# Tuning a nanobody against an Hpt domain-containing protein

The target is an Hpt domain-containing protein from Eubacteriales.

Target sequence: MEFKEVIGHINLDENAVLERFSGNRALMERFIRKFPEDKTYMELCAAVDANDAEEILRAAHTLKGVTANLGLQMLYADCSKMVEDLRADRDQAVQENFARISKEYQSVVGWLSRLG

Starting nanobody, numbered sequentially along its chain: QVQLQESGGGLVQAGGSLRLSCAASGSISDYFTLGWYRQAPGKQRELVAAIFINGFIFYANSVKGRFTISRDNAANTVYLQMNSLKPEDTAVYYCNVGLLDDPPDNYRYWGQGTQVTVSS

All structures and outcomes here are computed predictions, untested by experiment.

## Pro103 to Val

Problem: The binder's Pro103, in CDR3, rests against target Ala68. Does swapping it for Val push predicted affinity up or down?

Solution: Down, so the starting design remains the current lead. The candidate has no reliable bound pose, perhaps because the loop needs proline's rigid ring to hold its shape.

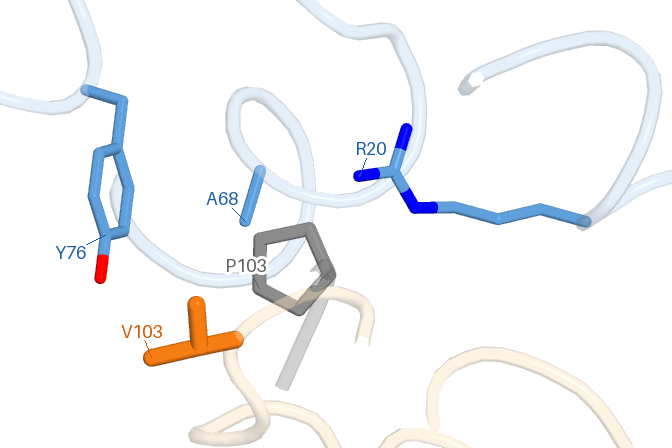
Pro103 to Val near target Arg20, Ala68 and Tyr76, with the old side chain gray, the new one orange and target residues blue. The close-ups each come from a single predicted structure, whose polar contacts are dashed; only those that persist from model to model count as bonds in the text.

## Ile57 to Thr and Asn106 to Glu

Problem: Neither Ile57 in CDR2 nor Asn106 in CDR3 touches the target consistently. What verdict would you give Thr57 with Glu106 for predicted binding?

Solution: Unfavourable; modelled binding goes down, and the pose becomes uncertain. The contacts do not explain why.

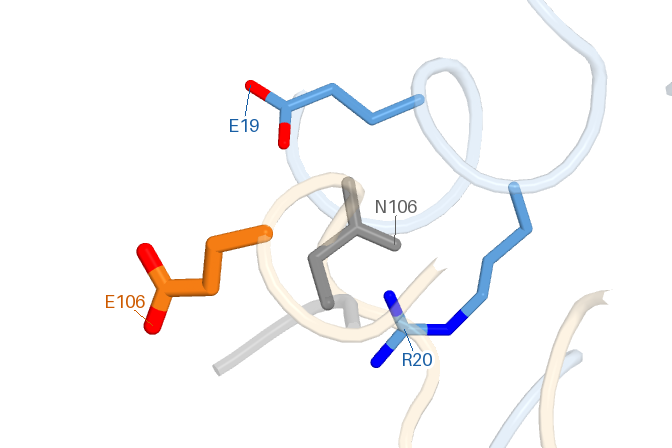
Asn106 to Glu, overlaid on the current lead's pose, near target Glu19 and Arg20.

## Asp101 to Leu

Problem: Asp101 in CDR3 has no regular partner on the target. Could you tell me whether Leu here improves predicted affinity?

Solution: No, predicted affinity drops, and the binder cannot be placed with confidence. Possibly this part of the loop faces polar surroundings that suit a carboxylate better than a hydrocarbon.

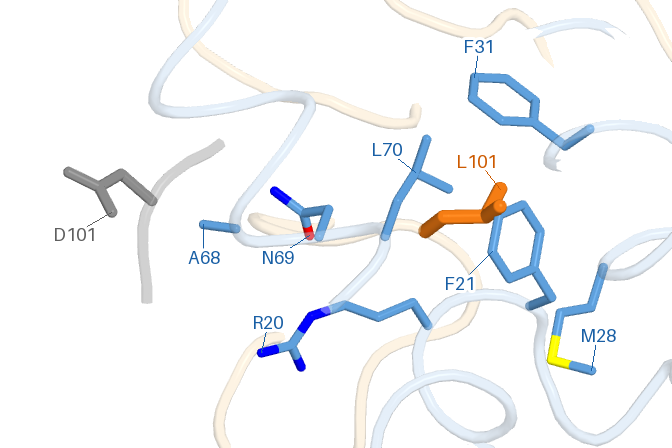
Asp101 to Leu, overlaid on the current lead's pose, with target residues including Arg20, Ala68 and Asn69.

## Phe52 to His and Leu100 to Ile

Problem: Phe52 in CDR2 nestles against target Phe21, Leu27 and Phe31, while Leu100 in CDR3 covers target Gly65. If we swap in His52 and Ile100, does the modelled binder hold on any differently?

Solution: Yes, it is predicted to lose hold, and no clear pose emerges. Histidine may be too polar for that hydrophobic patch, or isoleucine's branching may fit poorly; the pair cannot tell us which.

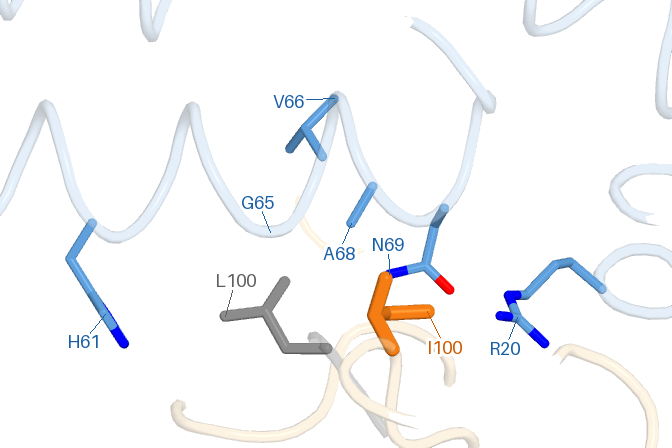
Leu100 to Ile, overlaid on the current lead's pose, near target Gly65, Val66 and Asn69.

## Asn54 to Leu and Leu100 to Lys

Problem: Asn54 in CDR2 leans on target Phe31, and the binder's Leu100 on target Gly65. In your opinion, do Leu54 and Lys100 move predicted affinity up or down?

Solution: Down, with no dependable pose. Burying lysine's charge against the target helix could be costly, though losing the polar Asn54 may also matter.

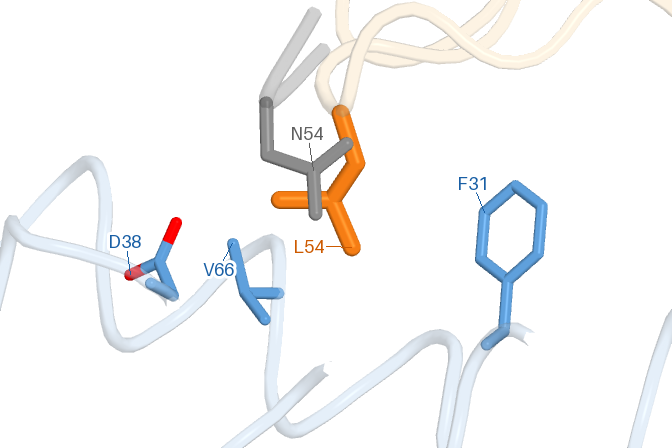
Asn54 to Leu beside target Phe31, Asp38 and Val66.

## Phe52 to Arg and Asp101 to Ser

Problem: The binder's Phe52 sits on target Phe21, Leu27 and Phe31, while its Asp101 makes no lasting contact. How would you judge Arg52 with Ser101?

Solution: Unfavourably; computed binding falls and the placement is doubtful. A charged arginine probably suits the oily patch poorly, but its effect cannot be separated from serine's.

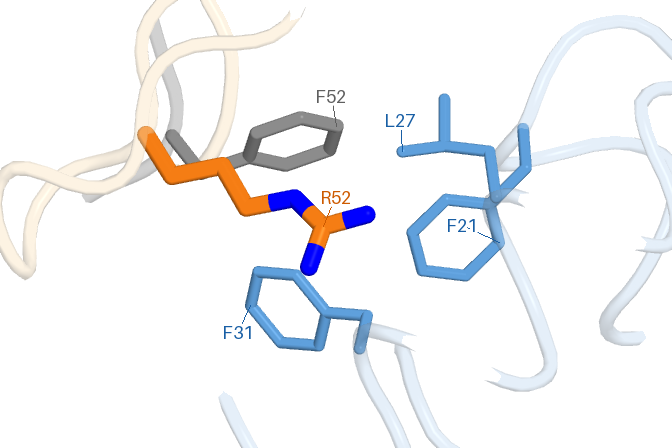
Phe52 to Arg, overlaid on the current lead's pose, with target Phe21, Leu27 and Phe31.

## Arg108 to Glu

Problem: Arg108 in CDR3 hydrogen-bonds to the backbone of target Arg20. Does reversing its charge with Glu improve expected affinity?

Solution: No, expected affinity drops, leaving no trustworthy pose. Glutamate cannot donate a hydrogen bond as arginine does, and the nearby target Glu19 may repel it.

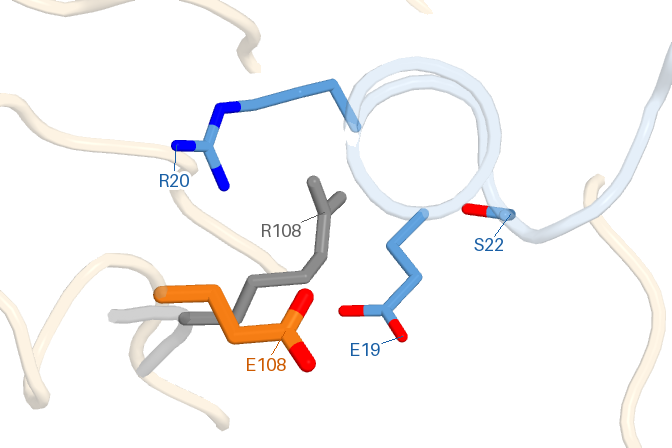
Arg108 to Glu, overlaid on the current lead's pose, near target Glu19, Arg20 and Ser22.

## Asp30 to Glu and Leu34 to Met

Problem: Asp30 and Leu34, both in CDR1, lack persistent target contacts. With Glu30 and Met34 swapped in, does the predicted grip change?

Solution: Yes, the modelled binder holds on better, and this candidate becomes the current lead. Neither new residue engages the target steadily, but the binder's Leu100 now also reaches target Val66. The benefit may be indirect, through how the loops settle, and cannot be assigned to either swap.

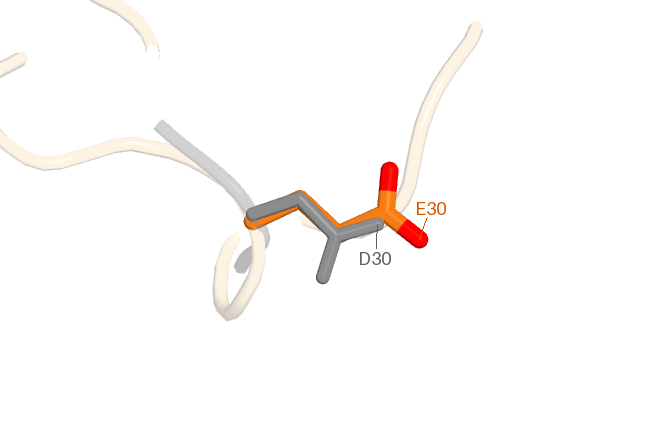
Asp30 to Glu, with no target residue close enough to draw.

## Phe32 to Met and Phe52 to Ile

Problem: Phe32 in CDR1 touches target Phe21, Phe31 and Asn69; the binder's Phe52 meets the same two rings and target Leu27. Which way do Met32 and Ile52 push predicted affinity?

Solution: Far down, and no convincing pose remains. Both replacements are hydrophobic, which suggests that this patch also needs a broad, flat ring from at least one of these positions.

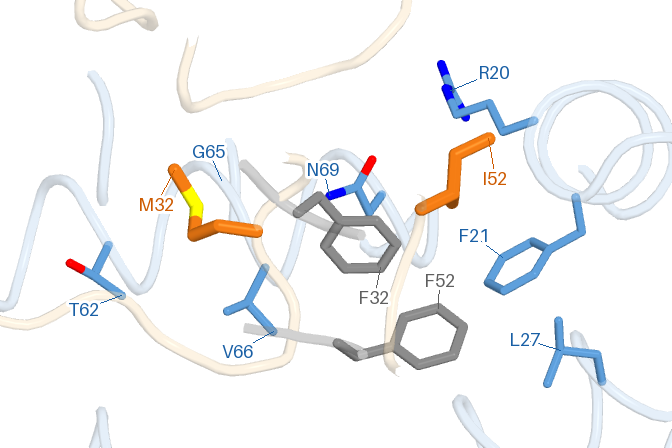
Phe32 to Met and Phe52 to Ile, with target residues including Phe21, Leu27, Val66 and Asn69.

## Phe52 to Tyr

Problem: Tyr adds a hydroxyl to the binder's Phe52, whose ring lies against target Phe21, Leu27 and Phe31. What is your verdict on this swap?

Solution: Very unfavourable; predicted binding falls sharply and the pose is unresolved. This swap isolates position 52. The site probably has little room for a polar group, consistent with the earlier His and Arg candidates.

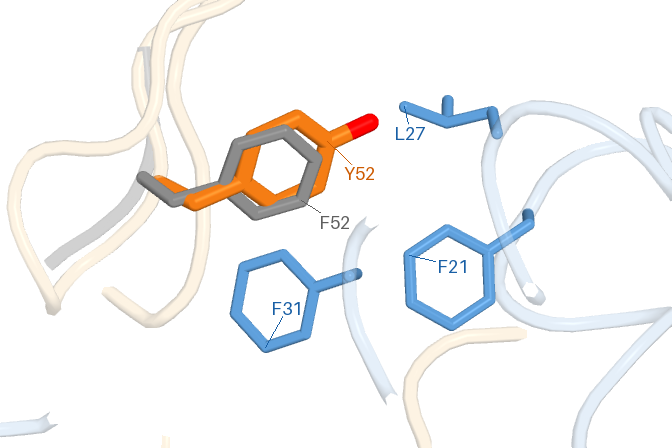
Phe52 to Tyr, overlaid on the current lead's pose, with target Phe21, Leu27 and Phe31.

## Phe56 to Met

Problem: Phe56 in CDR2 contacts target Leu27, Arg30, Phe31 and Lys34. Can you say whether Met improves computed affinity?

Solution: Yes, computed affinity improves greatly, making this the current lead. Met56 touches the same residues, and the backbone of the binder's Ile57 gains a hydrogen bond to target Arg30. A slimmer, flexible side chain may follow the hydrocarbon stems of arginine and lysine better, letting the backbone approach.

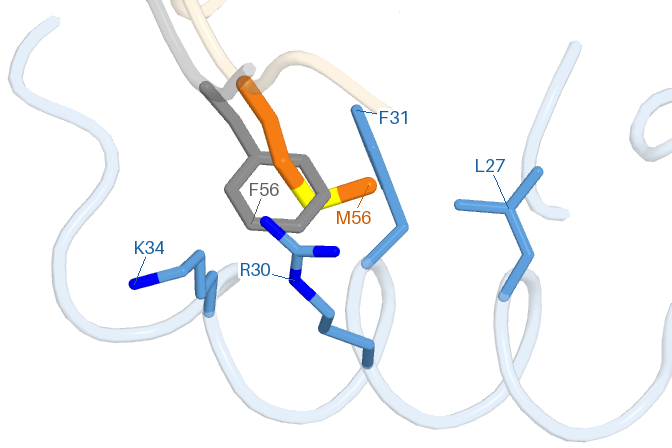
Phe56 to Met among target Leu27, Arg30, Phe31 and Lys34.

## Leu100 to His

Problem: The binder's Leu100 now lies against target Thr62, Gly65 and Val66, and its backbone hydrogen-bonds to target Asn69. If we swap in His, does the modelled hold change?

Solution: Yes, it is predicted to weaken greatly, with no settled pose. Glycine leaves a shallow hollow on a helix, which leucine probably fills better than a rigid, polar ring.

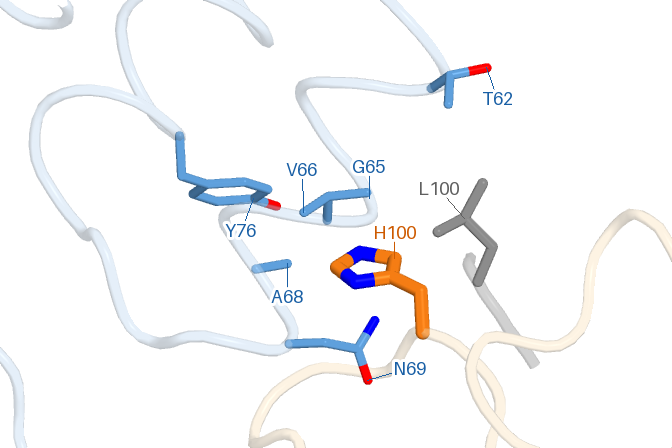
Leu100 to His, overlaid on the current lead's pose, near target Thr62, Gly65, Val66 and Asn69.

## Gly98 to Ile

Problem: Gly98 in CDR3 has no side chain and no stable target contact. Would you expect Ile to send affinity up or down?

Solution: Up, in the prediction, and the swap joins the current lead. Ile98 presses against target Arg20. Elsewhere in the loop, the Leu99 backbone hydrogen-bonds to target Asn69, Asp102 forms a salt bridge with target Arg20, and Tyr107 hydrogen-bonds to target Glu19. Isoleucine plausibly fills a gap and stiffens CDR3.

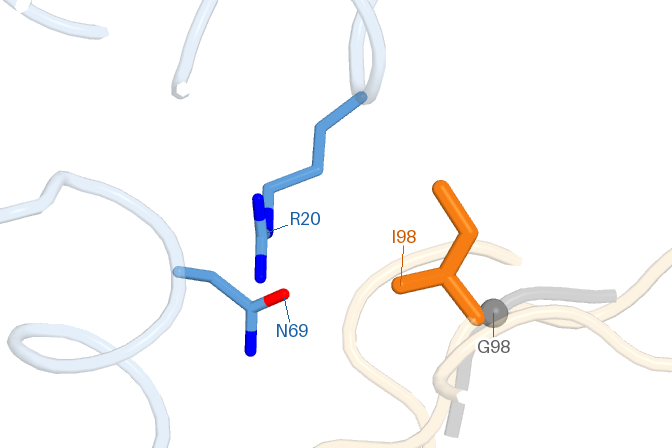
Gly98 to Ile beside target Arg20 and Asn69.

## Asp101 to Glu and Asp102 to Ser

Problem: In CDR3, Asp101 now hydrogen-bonds to target His61, and Asp102 pairs with target Arg20. What verdict do Glu101 and Ser102 earn?

Solution: Favourable; predicted binding goes up, and both swaps carry forward. Glu101 keeps the His61 bond and adds a salt bridge with target Lys64, while Ser102 gives up the one with Arg20. Target Val66 now meets the binder's Phe32 instead of its Ile53. Glutamate's longer reach might help, but either swap could be responsible.

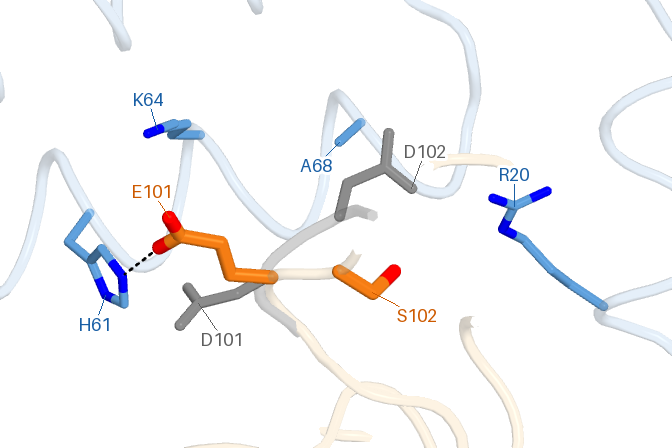
Asp101 to Glu and Asp102 to Ser near target Arg20, His61, Lys64 and Ala68.

## Phe32 to Ile and Leu100 to Tyr

Problem: The binder's Phe32 touches target Phe21, Phe31, Val66 and Asn69. Its Leu100 covers target Gly65 and Val66, with a backbone bond to Asn69. Do Ile32 and Tyr100 improve predicted affinity?

Solution: No, predicted affinity drops steeply, and the binder's position is unclear. Isoleucine may leave the aromatic patch underfilled, tyrosine may crowd the helix, or both.

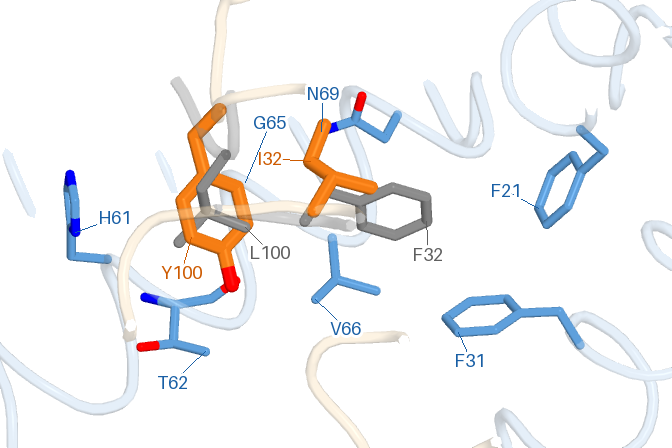
Leu100 to Tyr and Phe32 to Ile, overlaid on the current lead's pose, near target Phe21, Phe31, Gly65 and Val66.

## Glu101 to Asp

Problem: The binder's Glu101 hydrogen-bonds to target His61 and forms a salt bridge with target Lys64. If we restore the shorter Asp, does the modelled binder hold on any differently?

Solution: Not really; predicted binding is about the same, and the current lead keeps Glu101. Asp101 makes both interactions, though the binder's Phe32 loses touch with target Val66. Charge seems to matter more than length, hinting that Ser102 contributes to the earlier paired gain.

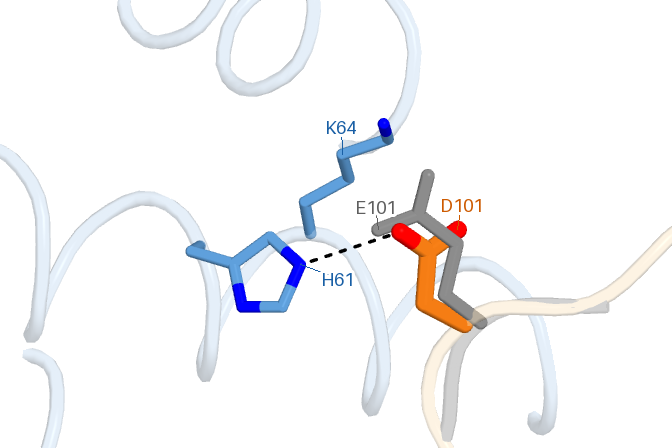
Glu101 to Asp with target His61 and Lys64.

## Leu100 to Ser

Problem: The binder's Leu100 rests on target Gly65 and Val66, its backbone bonded to target Asn69. I'd welcome your opinion: does Ser push predicted affinity up or down?

Solution: Down, so the current lead stands. Ser100 keeps the Gly65 contact and the backbone bond but misses Val66. New contacts from the binder's Glu30 to target Thr62, and from its framework Tyr37 to target Ser22, apparently cannot replace leucine's hydrophobic coverage.

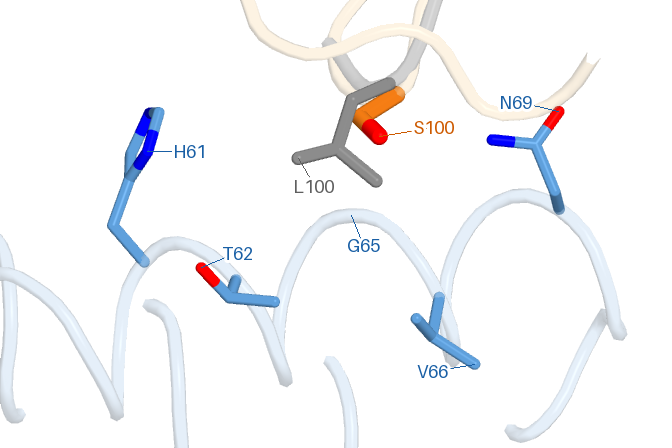
Leu100 to Ser near target His61, Thr62, Gly65, Val66 and Asn69.

## The resulting design

The best design carries Asp30 to Glu, Leu34 to Met, Phe56 to Met, Gly98 to Ile, Asp101 to Glu and Asp102 to Ser. It is predicted to bind far better than the starting nanobody, with a confidently modelled interface.

Final sequence: QVQLQESGGGLVQAGGSLRLSCAASGSISEYFTMGWYRQAPGKQRELVAAIFINGMIFYANSVKGRFTISRDNAANTVYLQMNSLKPEDTAVYYCNVILLESPPDNYRYWGQGTQVTVSS

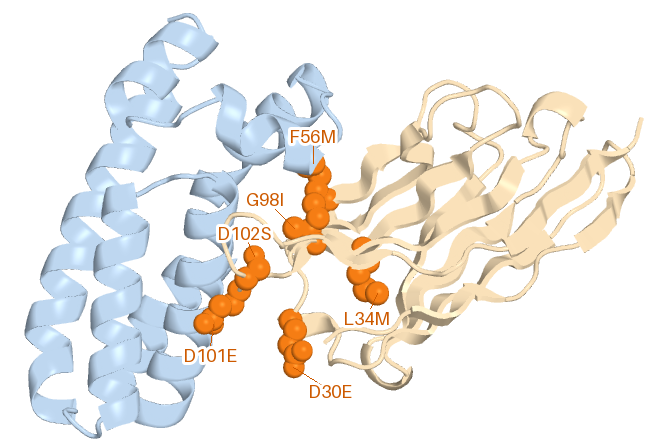
The whole final complex, with the target pale blue, the binder pale orange and the changed side chains as orange spheres.

## What this target wants from a binder

The predictions favour an aromatic core over target Phe21, Leu27 and Phe31, supplied by the binder's Phe32, Phe52 and Phe58. The evidence is clearest for Phe52, where even an added hydroxyl is costly; Phe32 is changed only in paired swaps, and Phe58 is untested. At the edge of this patch, flexible Met56 is strongly preferred to Phe and comes with a backbone bond from the binder's Ile57 to target Arg30.

In CDR3, the predictions favour Ile98 against target Arg20 and a medium-sized hydrophobic side chain, Leu100, over target Gly65 and Val66, with the loop's backbone bonded to target Asn69. Complementary charges flank this packing: either Asp or Glu at binder position 101 for target His61 and Lys64, and the binder's Arg108, which in the final design forms a salt bridge with target Glu19.

On the binder, the predictions argue against polar groups at 52, small or ring-shaped polar residues at 100, leucine at 101, an acid at 108, and trading Pro103 for valine.